# Substitutions in a minibinder against bacterial ATP synthase subunit delta

The site on bacterial ATP synthase subunit delta posed a mixed chemical problem. Its helices presented a patch of aliphatic and aromatic side chains bordered by amides and by charges of both signs, so a binder had to cover a greasy surface while accommodating polar groups that are costly to strip of water.

Target sequence: MNRVAKRYTKAIFQLAQENNILEQIEKDFLLLSDLQRQSDELGQYLANPLIKDEKKIEALEEMIGQKANPMTKNFLRLLAAKRRLRVLPAILENFRQMMLEYRNIVEGEVVSAVELDESQLAAIKKRLEEMWGKNVKLYPRVQPDILGGFVLRVQDVVIDNSIRLQLNKLREKLTAR

Starting binder, with 63 residues and three helices: MSPEQQILLLEIRAAFVADDDAEAREVLRRAQRVFVNGSEEDRREFKRQLERILERRRRRRRQ

Predicted complex (target, then binder):
Amino acid sequence: MNRVAKRYTKAIFQLAQENNILEQIEKDFLLLSDLQRQSDELGQYLANPLIKDEKKIEALEEMIGQKANPMTKNFLRLLAAKRRLRVLPAILENFRQMMLEYRNIVEGEVVSAVELDESQLAAIKKRLEEMWGKNVKLYPRVQPDILGGFVLRVQDVVIDNSIRLQLNKLREKLTAR
Amino acid sequence: MSPEQQILLLEIRAAFVADDDAEAREVLRRAQRVFVNGSEEDRREFKRQLERILERRRRRRRQ
Repeated sequence: MNRVAKRYTKAIFQLAQENNILEQIEKDFLLLSDLQRQSDELGQYLANPLIKDEKKIEALEEMIGQKANPMTKNFLRLLAAKRRLRVLPAILENFRQMMLEYRNIVEGEVVSAVELDESQLAAIKKRLEEMWGKNVKLYPRVQPDILGGFVLRVQDVVIDNSIRLQLNKLREKLTAR
Repeated sequence: MSPEQQILLLEIRAAFVADDDAEAREVLRRAQRVFVNGSEEDRREFKRQLERILERRRRRRRQ
């Protein structure tokens, strides 16, 4: 399944890169990606075999608007001609990942007991960027039951400096023989 | 470049990414008809972009 999505994603990424329009294609794709994140309706619509591809293309082109880059529109028409519109959601996610790699960006989650301010987030971001030599984009989330500190999840790495973990470690030591 | 030409470039590149020689040959055969159509500027741009795709493929195969 994802091999089909990956080949089309690489095709448009490479051609857009050679023509210096990656940012324009990304902008067009983000309009569709935002709709996809809000509900399953776009994916279900595109997968519905009772809807003609011409109708699907008309809807997609309306969603990205008249200012969309012609390459975006032509790419959607290629997918329609190949009867591959149902894999567009996977293509959108693969393209997002390729743009992150292209920009040397690593995404991470910062979980804290109380909302971190902009200065605290910037400090964490700067520290990670110094450690990894990459740009870091952090997504904050508040989870009061960690009691204090933070949990940092970046790719496969978890750094847990929460008060909850420290108390659990102490509790384990007190109950061990 | 005309829409048909750009769709073909995307299709050719997708075929090359998949490393499917039969598909690539079929798409290139269809591209010959499109190659002779359109304005001179459209044909020149299509040829230039197609040559980039072919050069990238030759480099990968030498490695």

The patch included target Y8, I12, L15, M71, F75 and L78, with target R7, K10, Q14, E18, N74 and K82 around it. All structures and changes in binding were computed, and none was measured experimentally. Each variant was made from the running best, initially the starting binder, and compared with it. Residues belong to the binder unless marked as the target's.

1. V17F+A18L enlarged two helix 1 residues that lay against target R7, with V17 also touching target K10. The variant scored far below the starting design. F17 reached additionally to target A11 and Q14, but hydrogen bonds from Q6 to target M71 and from Q49 to target N19 disappeared. The added bulk may have shifted the binder.

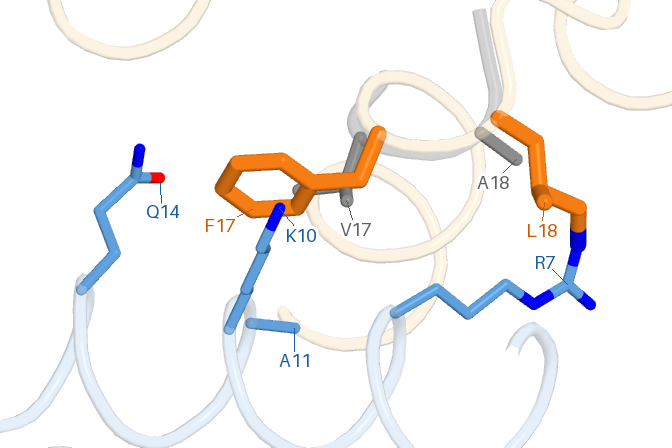
V17F+A18L, with old side chains gray, new ones orange, and target R7, K10, A11 and Q14 blue. Here and below, any dashes link polar atoms that lie close in one sampled model; the description keeps to bonds found in a majority of the models.

2. Q6L+R13H replaced two polar residues in helix 1. Q6 had hydrogen-bonded to target N74 and the target M71 backbone. R13 had lain along target A11, Q14 and L15, with a hydrogen bond to target Q14 and a salt bridge to target E18. By the model, this variant was much less likely to bind. No reliable pose emerged, plausibly because leucine lacks glutamine's amide and histidine lacks arginine's reach.

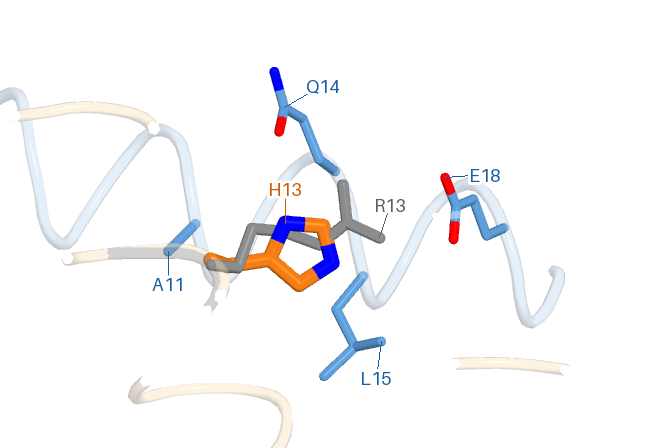
R13H beside target A11, Q14, L15 and E18.

3. I7L+R13W reshaped I7, which rested on target N74 and L78, and put an indole in place of the arginine paired with target E18. The combination was predicted to be very harmful. The binder could not be placed with confidence. Tryptophan cannot form a salt bridge, although either substitution could have been responsible.

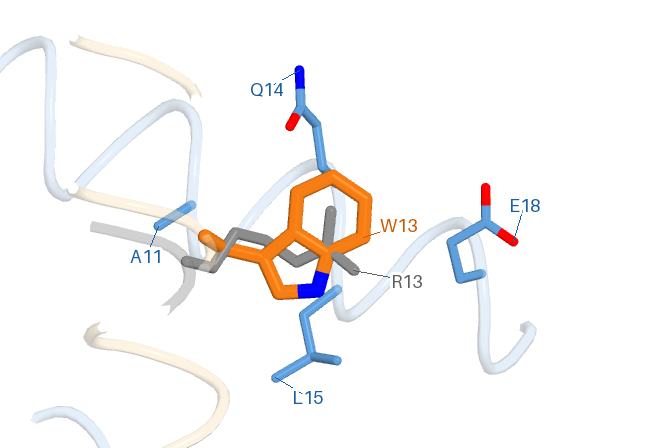
R13W with target A11, Q14, L15 and E18.

4. Q5M+V36A changed residues in helices 1 and 2 that had no steady contact with the target. It outperformed the starting design in silico and became the running best. Neither new residue engaged the target, so the contacts did not explain the gain.

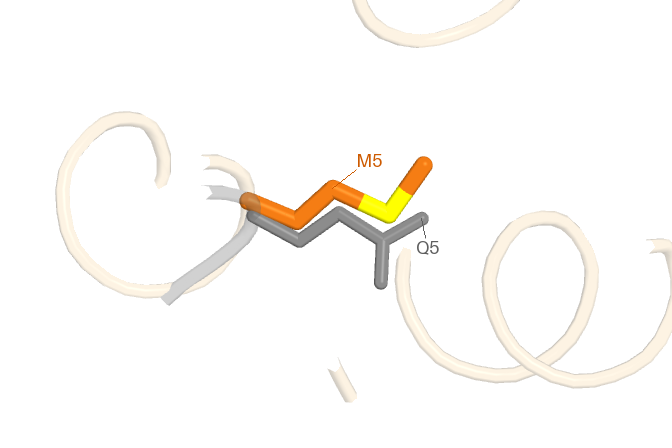
Q5M, with no target residue near enough to draw.

5. E11M+R52H altered E11, which touched target L78 and formed a salt bridge with target K82, and R52 in helix 3, which leaned on target E18. A far weaker binder was expected. Its pose was uncertain, perhaps because both substitutions removed a charge complementary to the nearby target surface.

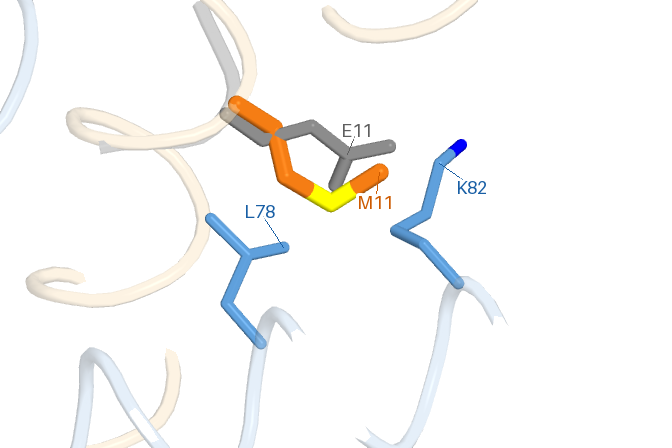
E11M laid onto the earlier design's pose, near target L78 and K82.

6. L10A+E11D shortened both the leucine nestled against target I12, L15 and F75 and the glutamate paired with target K82. It scored far below the running best and gave no dependable pose. Alanine probably left the hydrophobic patch poorly covered, while aspartate kept the charge with less reach.

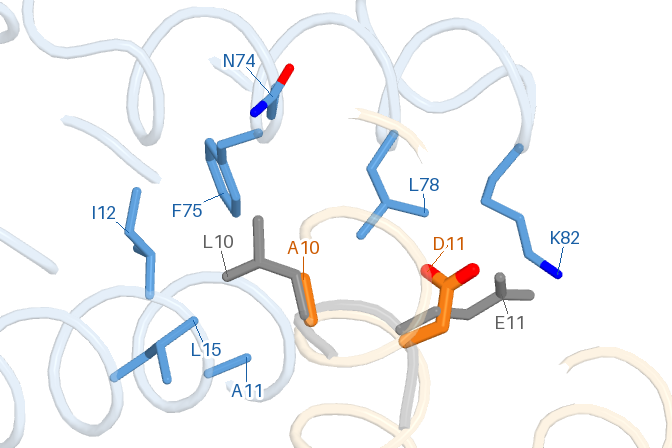
L10A+E11D superimposed on the earlier design's pose, with target residues including I12, L15, F75, L78 and K82.

7. E23W+R52E removed the helix 2 carboxylate that paired with target R7 and reversed the charge beside target E18. The variant underperformed badly in silico. The model found no convincing placement, which could reflect a lost salt bridge, repulsion between glutamates, or both.

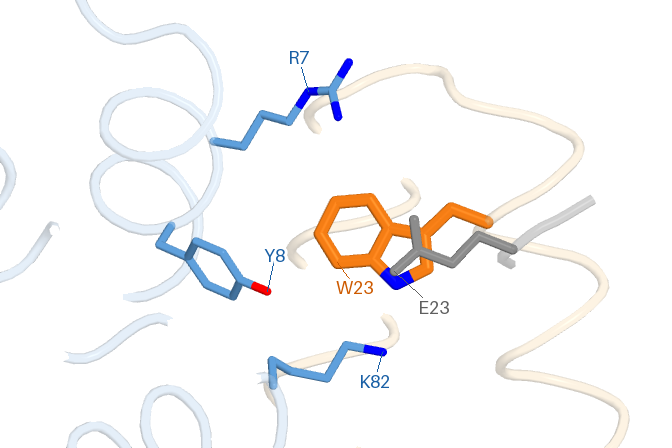
E23W near target R7, Y8 and K82.

8. L10V+R13E trimmed the leucine on target I12, L15 and F75 and made the partner of target E18 acidic. Binding became much less likely, by the model. No trustworthy pose remained. Valine may have been too short for the patch, and E13 may have repelled target E18.

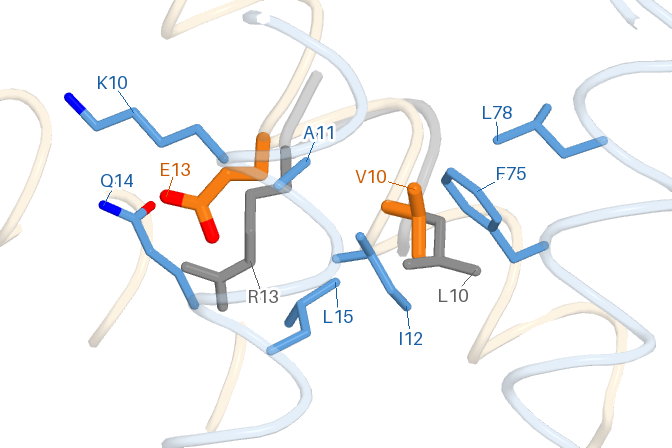
L10V+R13E among target residues including A11, I12, Q14, L15 and F75.

9. E11Q+A14L neutralized the partner of target K82 and enlarged an alanine that sat against target Y8. The pair was predicted to be harmful. Q11 still touched target L78 but made no salt bridge. L14 spread across target R7, Y8 and A11, while E23 lost its salt bridge to target R7. The extra packing apparently did not repay the lost charge pairs.

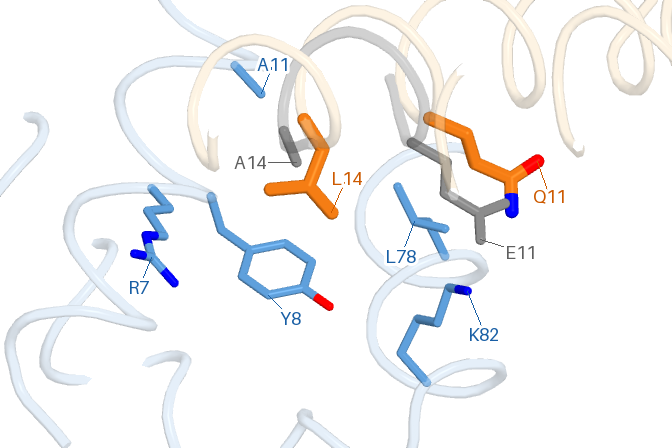
E11Q+A14L with target R7, Y8, A11, L78 and K82.

10. E11F+R52K placed an aromatic ring where glutamate had met target L78 and K82, and swapped the cation next to target E18. It scored far below the running best, with its placement unresolved. Since lysine preserved the positive charge, losing the carboxylate seemed the likelier cause, though this was not isolated.

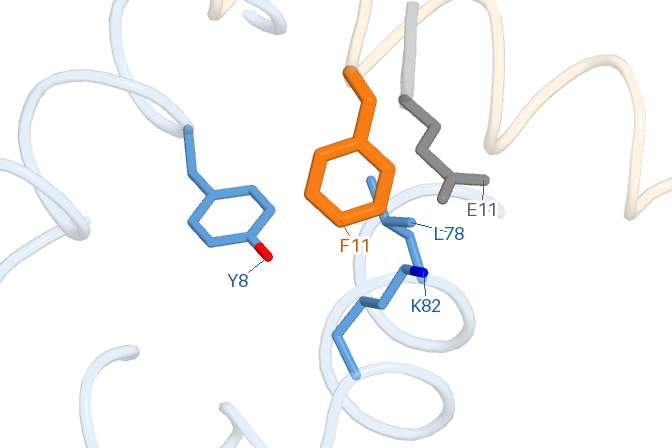
E11F beside target Y8, L78 and K82.

11. E40P+Q49Y changed two helix 3 residues: E40 had no lasting target contact, and Q49 hydrogen-bonded to target N19. The substitutions were predicted to be harmless but offered no clear gain and were not kept. Y49 retained the hydrogen bond and lay against target L15 and N19, while R13 lost touch with target L15, so one contact may simply have replaced another.

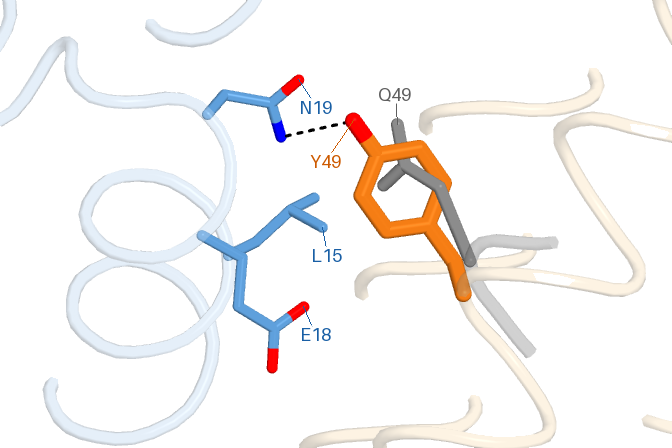
Q49Y near target L15, E18 and N19.

12. I12L+L50I exchanged the binder's I12 and L50 for their isomers, at positions without persistent target contact. The variant was expected to be a stronger binder and became the running best. The new residues also stayed off the interface. Altered packing within the binder was a possible reason, but the contacts offered no evidence.

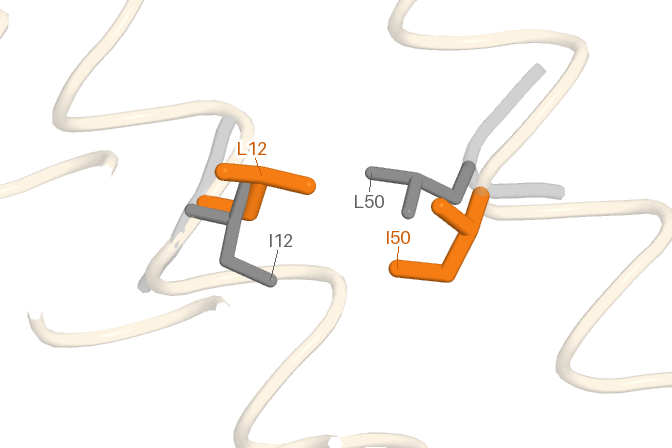
I12L+L50I, with no target residue within drawing range.

13. Q6Y+R52K replaced the glutamine bonded to target M71 and N74, and an arginine that now hydrogen-bonded to the backbone of target E18. It underperformed the running best in silico. Y6 rested on the same two residues without hydrogen bonds, K52 only grazed target E18, and R13 lost its bond to target Q14. Packing seemed a poor substitute for these polar links.

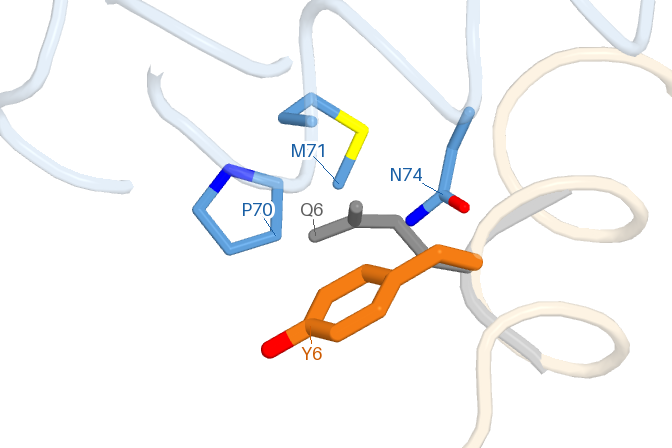
Q6Y with target P70, M71 and N74.

14. Q6R+R60T changed the same glutamine, along with a helix 3 arginine that brushed target Q14. The model rated it far less likely to bind. R6 touched target N74 but made neither of glutamine's hydrogen bonds, and T60 had no regular contact. Arginine probably fitted the amide's place poorly, and new contacts from L10 and I53 evidently did not compensate.

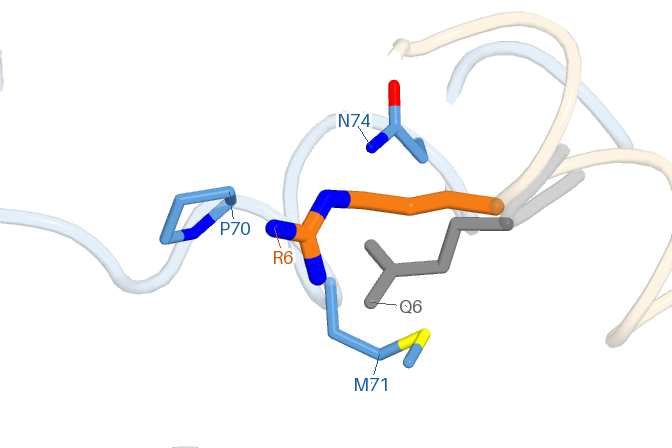
Q6R beside target P70, M71 and N74.

15. I7Y+R13L enlarged the residue on target N74 and L78 and removed the guanidinium group serving target Q14 and E18. The result was expected to be a much weaker binder. As with every other R13 replacement, no credible pose was found, suggesting that arginine's length and charge mattered, although a second substitution was always present.

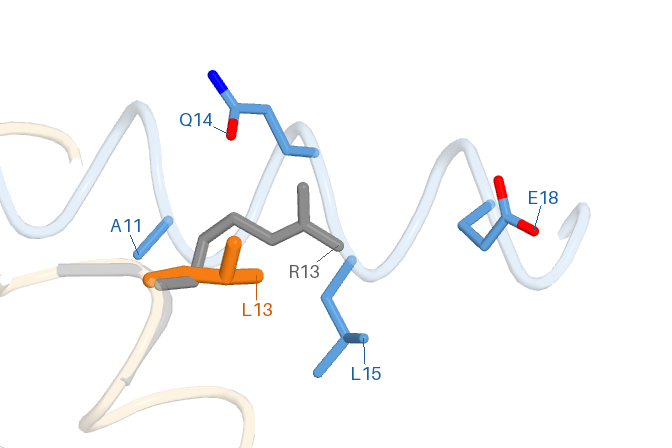
R13L near target A11, Q14, L15 and E18.

16. V27T+R62A altered positions in helices 2 and 3 that lacked stable target contacts. It scored above the running best and was carried forward. Neither new residue joined the interface. Elsewhere, the A14 backbone gained a hydrogen bond to target R7, R56 gained one to target Q17, and Q49 lost its bond to target N19. R52 traded its bond to the target E18 backbone for a salt bridge. Any benefit was presumably indirect.

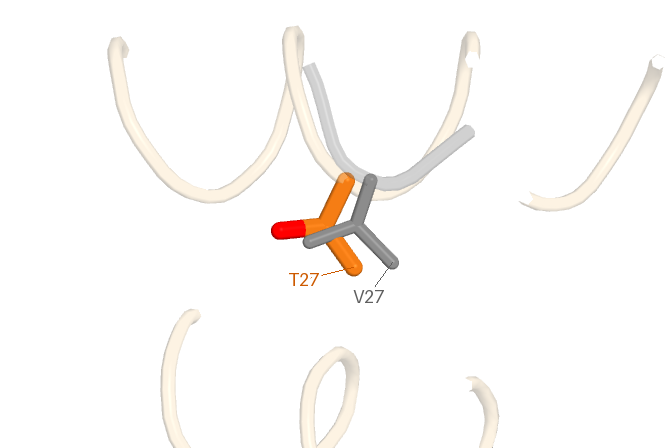
V27T, with no target residue close enough to show.

17. L9A+E40P shortened a helix 1 leucine that skimmed target L15 and again put proline at a position away from the interface. This combination was predicted to be harmful. A9 remained marginally in contact, E23 gained a salt bridge to target K82, and R13 lost its packing against target Q14. E40P had been tolerated in variant 11, which tentatively implicated L9A.

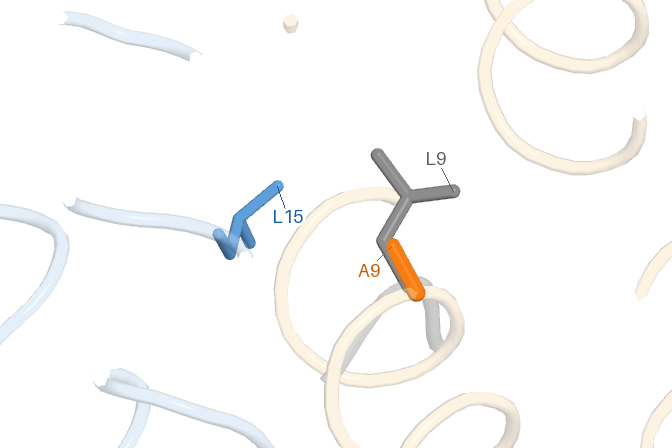
L9A beside target L15.

18. A14L+R48K enlarged the alanine that touched target Y8 and bonded through its backbone to target R7, and changed a helix 3 arginine with no steady contact. It underperformed by a wide margin in silico. L14 pressed against target R7 and Y8 without that backbone bond, while E23 lost its salt bridge to target R7 and Q6 its bond to target M71. Together with variant 9, this suggested that leucine crowded a close approach between helices.

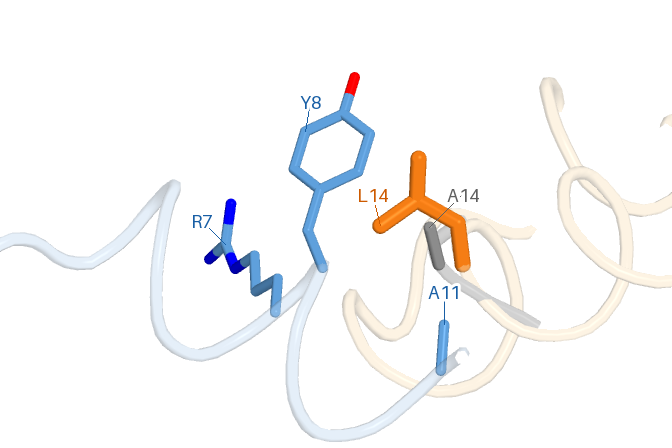
A14L with target R7, Y8 and A11.

The best design was variant 16, which carried Q5M+I12L+V27T+V36A+L50I+R62A. It scored far above the start and had a confidently predicted interface.

Final sequence: MSPEMQILLLELRAAFVADDDAEARETLRRAQRVFANGSEEDRREFKRQIERILERRRRRRAQ

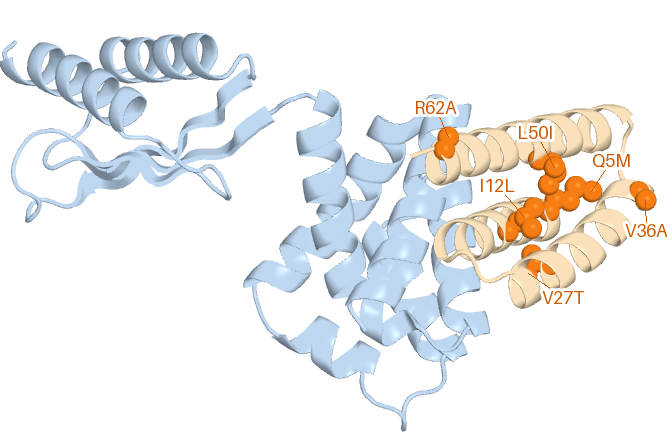
The final complex, with the target pale blue, the binder pale orange and side chains that differ from the start as orange spheres.

For this target, the predictions favored an interface carried by helix 1. Aliphatic I7 and L10 covered the hydrophobic patch, the Q6 amide bonded to target M71 and N74, acidic E11 paired with target K82, and the long, basic R13 lay along target A11, Q14 and L15. Compact residues at positions 14, 17 and 18 suited the surface around target R7. From the other helices, acidic E23 met target R7, and basic R52 and R56 met target E18.

The predictions disfavored removing or reversing those charges, replacing Q6, shortening L10, and adding bulk at the compact positions. Because substitutions came in pairs, these individual preferences remained inferences. Every predicted gain came from keeping the interface side chains and changing positions outside them.